Review of a minibinder against arsenate reductase

The target was a bacterial arsenate reductase, an enzyme that converts arsenate to arsenite. Its binding site spanned loops and helices rich in arginine and lysine.

Target sequence: MKATIWHNPKCGTSRNTLAILEAREDIDLTVVEYLKTPPSRDKLAQLYRDAGMSPREGLRLRGTDAAERGLPDAGDDQVLDAMADDPRLIERPLVETEKGVRLCRPKEAVDEIL

Starting binder, 83 residues: MAELERVLSQPLSEETRREIREDYEMVLKVIREVEADPTYENYDSLDIALDPLEEKGFRGFAEYVREAARFKAEERARRRRAQ

Predicted starting complex, target first:
């Protein structure tokens, strides 16, 4: 099974989700550090669509300027544009497998797509 | 260290204890990075490192750390401008 994690190694939730994926022998895993290799706007749109989430639900609020910019009340296109421009706005970790996409906070959400 | 030992003395699973210790150690590492180089990237990393501890109930600790790191960074920047 192919899987991709959009990972931040400084985040314990991201590390613990990665560990779940790494423990499975049946996973061909790709690790993307999204702050270094940001996903495109179109990729973000696809990820949230496949997760059943609005882009707003994927906003990282603490420590960012998202609330000051009015992003929690903005339309999907504005939020996606902002995330593509500043990947610090993307909540983590996102995981994509052949079975779907989840924002794995808590880490156990990953079990739904394995 | 005393704060960590107090928290770890509570009835927690082995997995949760390990996660708390790892989260705390990452926070210590990132604090040193912020002190050495107070960039927006390093401040963002500090918030990132603190989130799992805050989610586990350590909000007061997280707020204290954020405030202390900002104070030290501002002092260092002020000294550099005065030179």
């Amino acid at each position: 099974m192919k899987a991709t994690i959009w990972h931040n190694p400084k985040c314990g939730t991201s590390r613990n989700t990665l560990a779940i994926l790494e423990a499975r022998e049946d996973i061909d895993l790709t690790v993307v550090e999204y702050l270094k290799t940001p996903p495109s706007r179109d990729k973000l749109a696809q990820l949230y669509r496949d997760a059943g989430m609005s882009p707003r639900e994927g906003l990282r609020l603490r420590g960012t300027d998202a609330a000051e910019r009015g992003l929690p009340d903005a339309g999907d296109d504005q939020v996606l544009d902002a995330m593509a421009d500043d990947p610090r706005l993307i909540e983590r970790p996102l995981v994509e497998t052949e079975k779907g996409v989840r924002l794995c906070r808590p880490k156990e959400a990953v079990d739904e797509i394995l | 260290m005393a704060e960590l030992e107090r928290v770890l003395s509570q009835p927690l699973s082995e997995e949760t204890r390990r996660e708390i210790r790892e989260d705390y150690e990452m926070v210590l590492k990132v604090i040193r990075e912020v002190e050495a180089d107070p960039t927006y990237e390093n401040y963002d990393s500090l918030d990132i490192a603190l989130d799992p501890l805050e989610e586990k109930g350590f909000r007061g600790f997280a707020e204290y750390v954020r405030e202390a790191a900002r104070f030290k960074a501002e002092e260092r920047a002020r000294r550099r401008r005065a030179q």

All structures and binding effects here were computed, so each is a prediction rather than a measurement. Residues belong to the binder unless identified as the target's.

Initially, helix 2 paired E15 and E19 with target K107, D23 with target R15, and E33 with target K10. On helix 3, D44, D51, E54 and E55 formed salt bridges with target R60, R92, R62 and R105, respectively, while I48 nestled among target K10, C11, R60 and R92.

1. The predicted consequence of E15->Q/D51->I/R66->K was greatly weakened binding relative to the starting design. The acids that had paired with target K107 and R92 both became neutral. Lost attraction was a likely cause, although the variant could not be placed reliably on the target.

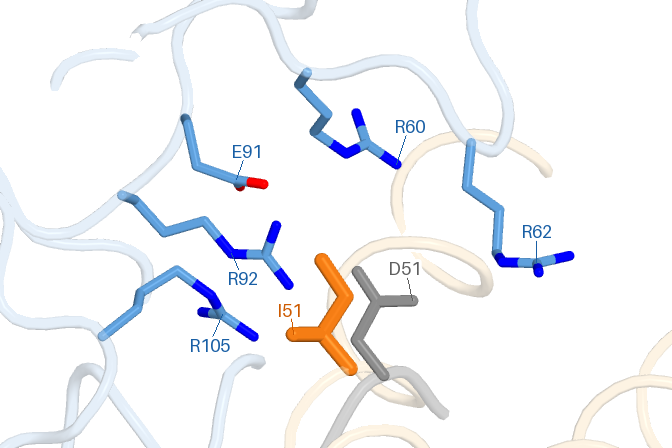
D51->I overlaid on the earlier pose near target R62 and R92, with the old side chain gray, the new one orange and target residues blue. Dashes in these pictures mark polar contacts in a single prediction; the text follows the consensus of the predictions, so the two can differ.

2. Computed for E15->D/E22->Q/M26->I was far weaker binding, with no dependable pose. Branched isoleucine may have fitted poorly where flexible M26 had lain against target K10 and R15, and aspartate may have fallen short of target K107.

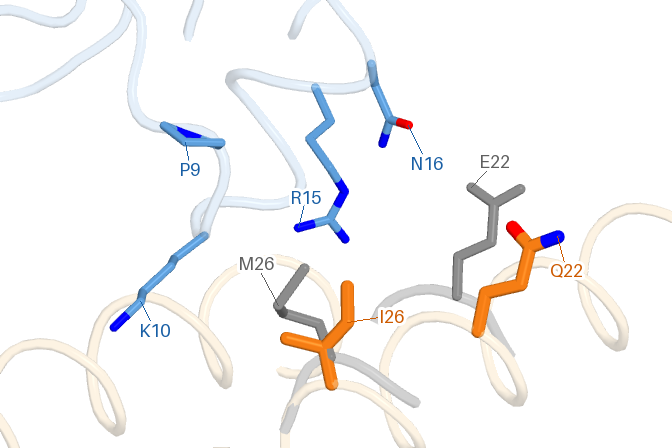
M26->I and E22->Q beside target K10, R15 and N16.

3. The binder received E22->R/M26->V/D51->W, and predicted binding declined steeply. The substitutions put a positive charge near target R15, shortened a packing side chain and removed the acid facing target R92. Without a credible complex, their effects could not be separated.

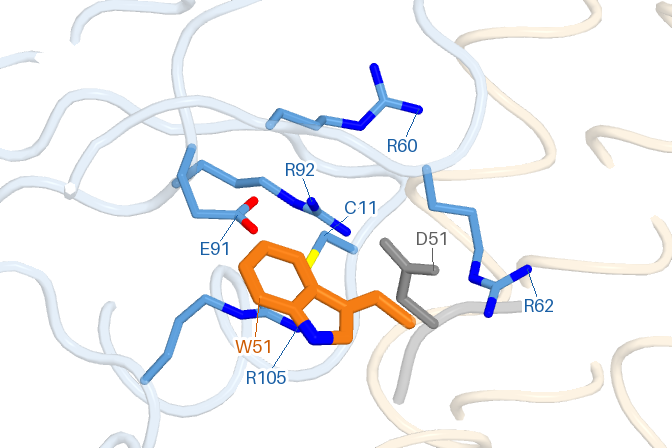
D51->W overlaid on the earlier pose near target R62, R92 and R105.

4. E15->D/M26->I/V30->I greatly weakened modeled binding and left the pose uncertain. M26 and V30 had both rested against target K10, and two isoleucines may have distorted that fit. The substitutions shared with variant 2 were also suspects.

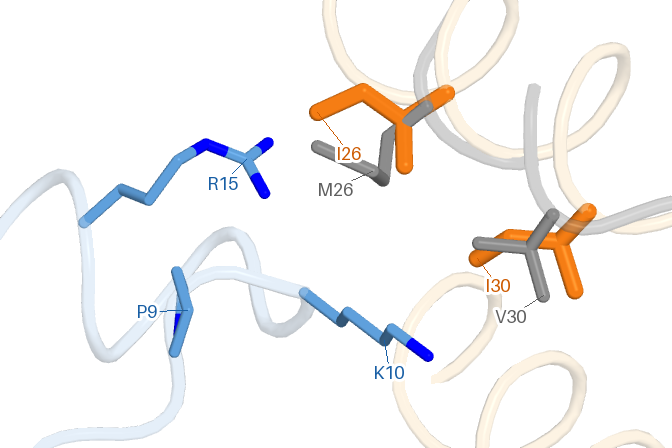
M26->I and V30->I beside target P9, K10 and R15.

5. For D23->Y/M26->E/D44->E, computed binding was much weaker. No reliable placement emerged, but tyrosine could not preserve the salt bridge to target R15. Glutamate also put charge into the nonpolar contact at 26 and lengthened the acid facing target R60.

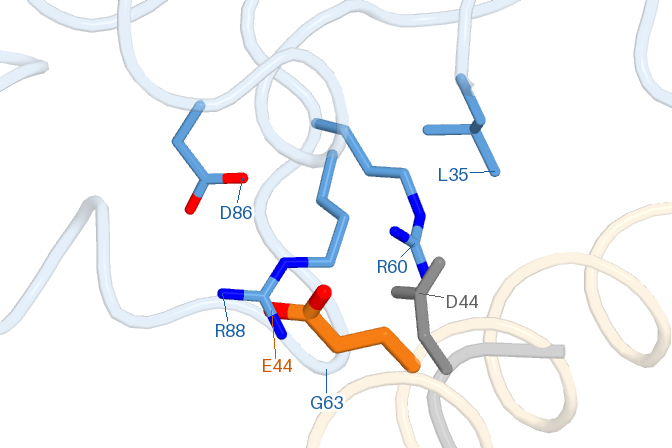
D44->E overlaid on the earlier pose near target R60 and R88.

6. I48->D/P52->R/E63->D was introduced, and expected binding fell sharply, without a convincing pose. Aspartate probably could not replace the hydrophobic packing of I48. Arginine brought bulk and positive charge where compact P52 had met target C11 and G12.

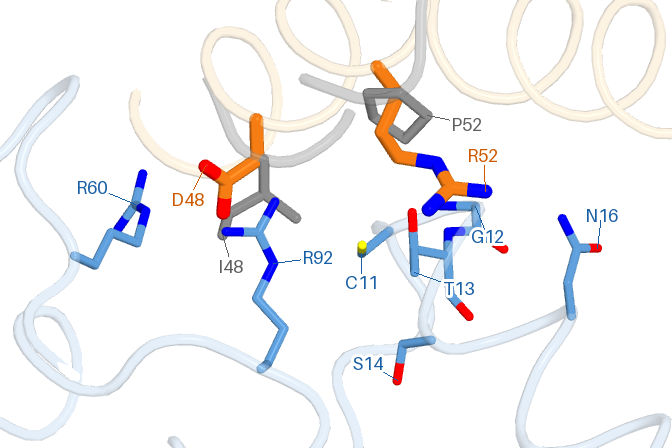
I48->D and P52->R overlaid on the earlier pose near target C11, G12 and R92.

7. The modeled consequence of M26->Q/I48->F/E54->D was severely weakened binding. Phenylalanine may have crowded the space I48 had filled, while position 26 became more polar and the acid facing target R62 shorter. The geometry was too uncertain to confirm this.

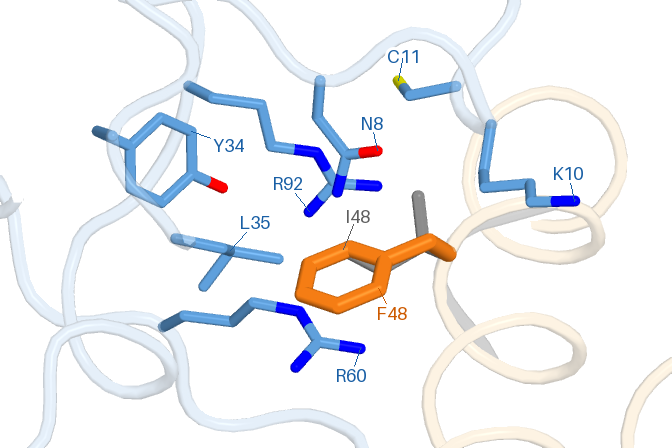
I48->F among target K10, C11, R60 and R92.

8. Computed binding for D23->Q/S45->Y/D47->G was far weaker, and the pose was unresolved. As in variant 5, the charge pairing with target R15 was removed. S45 and D47 had only grazed the target, but tyrosine could have crowded it and glycine could have loosened helix 3.

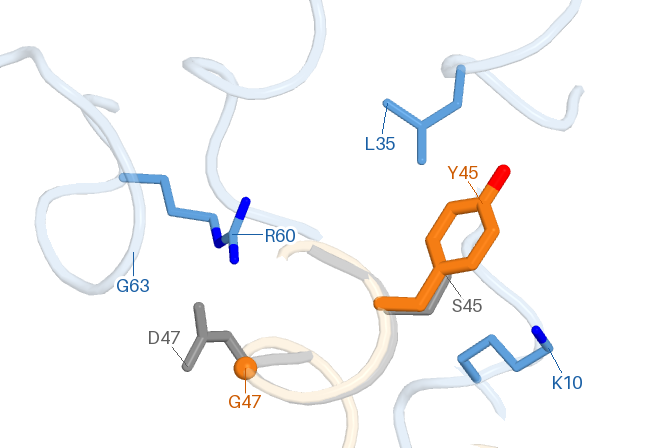
S45->Y and D47->G overlaid on the earlier pose near target K10, R60 and G63.

9. With R18->K/D23->E/P52->V, the predicted outcome was a large decline. V52 still met target C11 and G12, and position 18 stayed out of contact. E23 kept its charge yet lost the salt bridge to target R15, and E19 let go of target N16. This suggested that side-chain length mattered at 23.

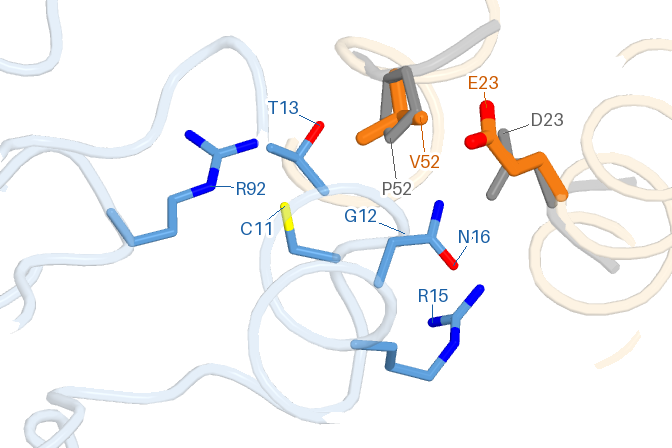
P52->V and D23->E near target C11, G12 and R15.

10. D37->E/D51->W/V65->N greatly strengthened predicted binding, and this variant became the best design so far. W51 traded the salt bridge with target R92 for packing against target R62, a reasonable partner for an aromatic ring. E41 gained packing and D44 a salt bridge with target R88, although hydrogen bonds to target N16 and R92 were lost. Neither E37 nor N65 held a lasting contact, but tryptophan had also appeared in variant 3 and could not be credited alone.

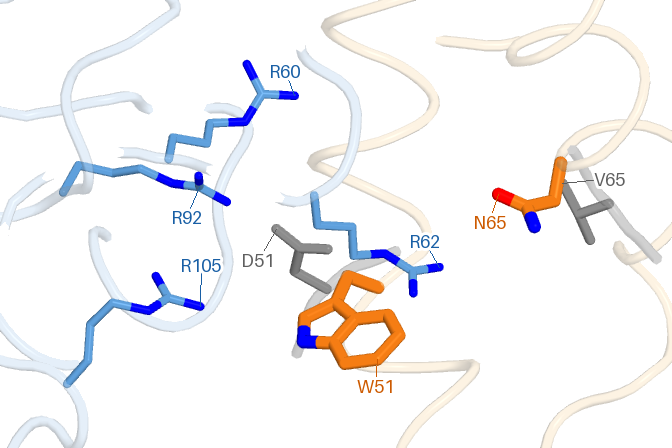
D51->W and V65->N with target R60, R62 and R92.

11. Computed for Q10->R/S45->A/W51->D was weaker binding than for variant 10. D51 regained target R92 but gave up the ring's packing on target R62. Position 45 no longer brushed target R88, and E41 lost its packing there, which may have contributed. R10 made no persistent contact.

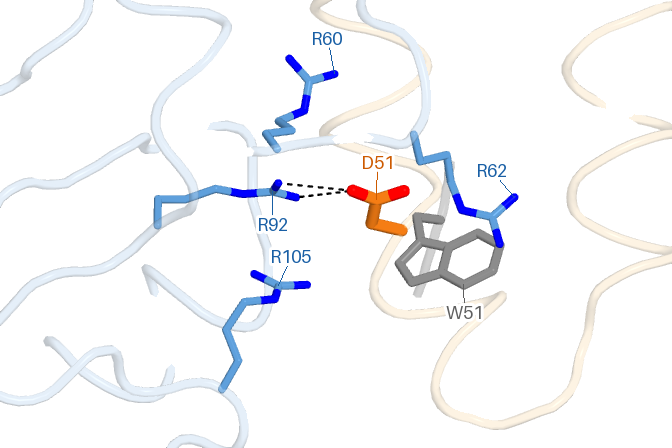
W51->D among target R60, R62, R92 and R105.

12. Variant 10 received E33->D/I48->M/P52->V, and modeled binding declined sharply. The shorter D33 lost its salt bridge to target K10, while M48 kept target R60 and R92 but lost target K10 and C11. Releasing that lysine from two sides probably outweighed V52's closer contact with target G12.

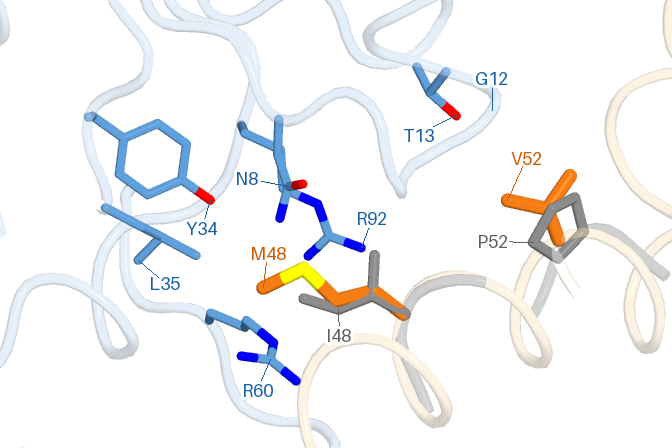
I48->M and P52->V near target G12, R60 and R92.

13. The expected consequence of E22->K/I48->A/R80->Y was greatly weakened binding, with no trustworthy pose. Alanine probably left a gap where I48 had packed, and lysine added positive charge near target R15. R80 had lain outside the interface.

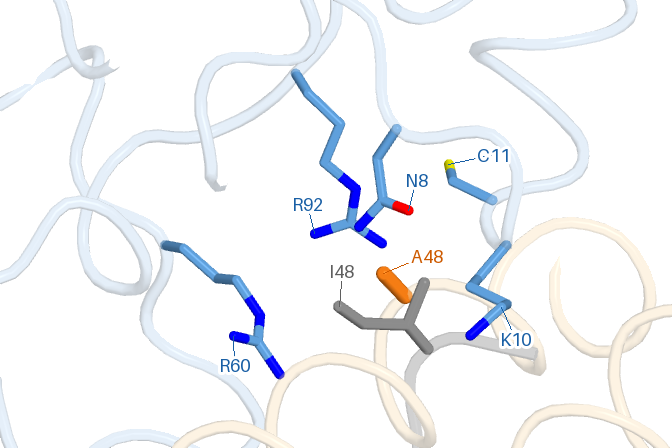
I48->A overlaid on the earlier pose among target K10, C11, R60 and R92.

14. For E15->Q/N65->E/R76->H, computed binding was essentially unaltered, so variant 10 remained the best design so far. Q15 lost the salt bridge to target K107. H76 lay against target T64 and D65, while R79 took over the salt bridge to the latter. The charges at 15 and 76 thus appeared dispensable in this setting.

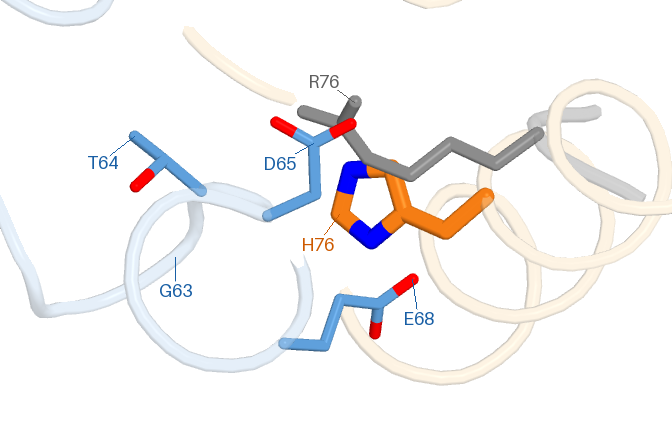
R76->H beside target T64, D65 and E68.

15. S45->A/I48->E/W51->D was introduced, and predicted binding dropped steeply, leaving no clear pose. Variant 11 had shared two of these substitutions with a milder loss. That pointed toward E48, suggesting this position needed nonpolar packing despite its basic surroundings.

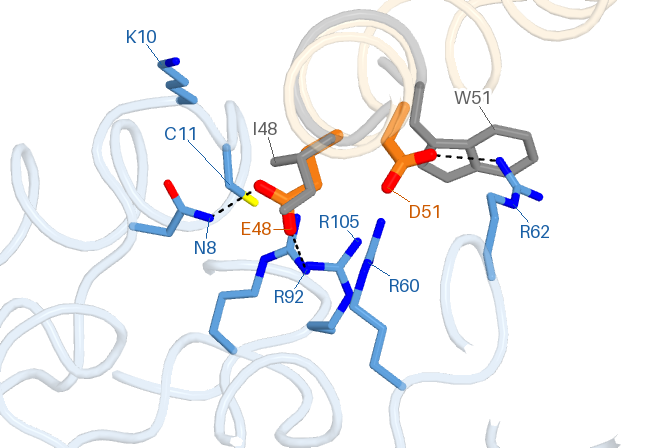
I48->E and W51->D near target K10, R60, R62 and R92.

16. Q10->R/W51->D/A62->E strengthened modeled binding, and this variant replaced variant 10 as the best design so far. D51 exchanged aromatic packing for salt bridges to both target R62 and R92. E41 paired with target R88, and hydrogen bonds returned between E19 and target N16 and between the I48 backbone and target R92. This design differed from variant 11 only in keeping S45 and carrying E62, so one or both presumably mattered. E62, like R10, had no stable target contact, leaving the mechanism unclear.

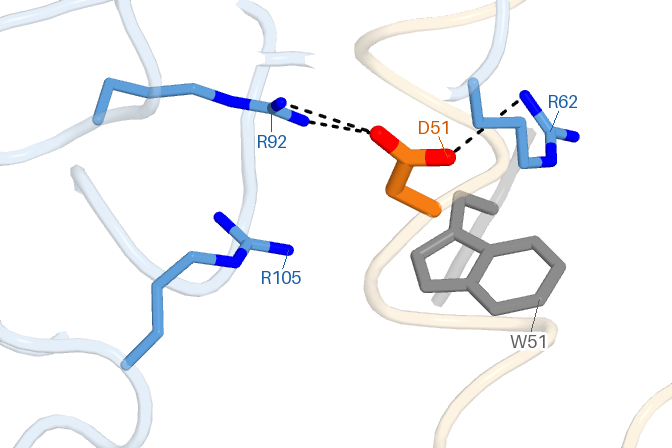
W51->D beside target R62, R92 and R105.

17. Computed for E19->K/D47->R/E55->Y was far weaker binding than for variant 16. K19 replaced a salt bridge with a like charge beside target K107, R47 approached target R62, and Y55 lost the pairing with target R105. All three plausibly eroded the charge match.

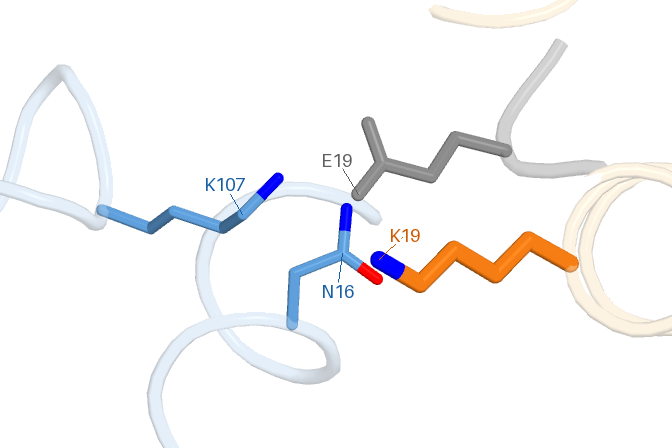
E19->K beside target N16 and K107.

18. The binder received D23->R/D47->T/A49->R, and the predicted outcome was a large decline. No pose could be trusted, but repulsion was likely: one arginine replaced the partner of target R15, and another occupied a position that had bordered target K10.

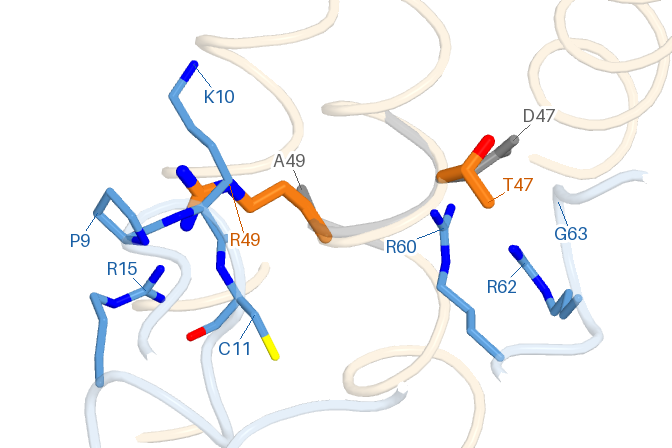
D47->T and A49->R overlaid on the earlier pose near target K10, R60 and R62.

19. The consequence of E19->Y/D44->F/P52->L was greatly weakened predicted binding. The new side chains still lay against target N16, R60, R88 and G12. However, salt bridges to target K107 and R105 vanished, as did those from position 44 to target R60 and R88. Packing apparently could not replace charge pairing here.

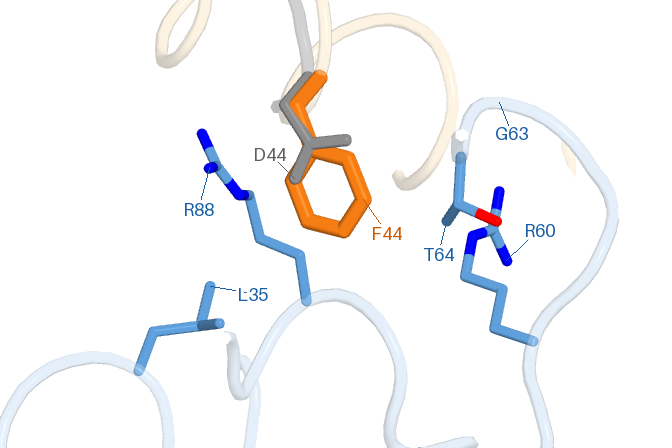
D44->F near target R60 and R88.

Variant 16 was the best design overall, with far stronger predicted binding than the start. It carried Q10->R/D37->E/A62->E/V65->N, with position 51 back at aspartate. None of the four held a steady target contact, so any benefit was presumably indirect, perhaps through overall charge or helix positioning.

Final sequence: MAELERVLSRPLSEETRREIREDYEMVLKVIREVEAEPTYENYDSLDIALDPLEEKGFRGFEEYNREAARFKAEERARRRRAQ

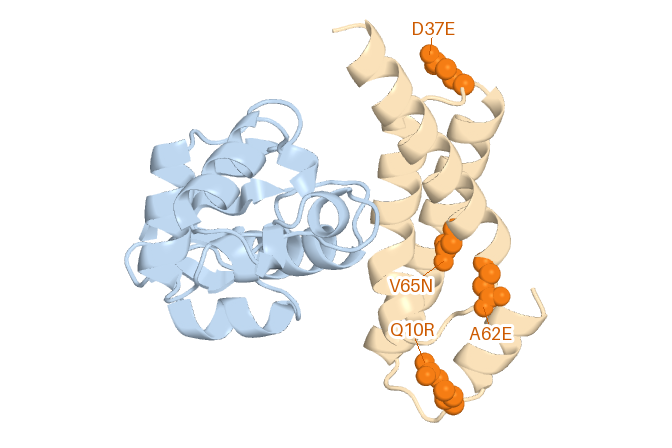
The final complex, with the target pale blue, the binder pale orange and side chains that differ from the start as orange spheres.

The predictions favored an acidic binder face around a closely fitted nonpolar center. That center was isoleucine at 48, supported by M26 and V30 against target K10 and compact P52 against target G12. Around it, they favored aspartate at 23 for target R15, at 44 for target R60 and R88, and at 51 for target R62 and R92, although tryptophan also served at 51 in one setting. Glutamates at 19, 33, 41, 54 and 55 reached target K107, K10, R88, R62 and R105, respectively.

The predictions disfavored variants that replaced I48, M26 or D23, even conservatively, exchanged the acids at 19, 44 or 55 for aromatic rings, or put new positive charges opposite the target's basic residues. Because substitutions always came in groups, these preferences for individual positions remained inferences.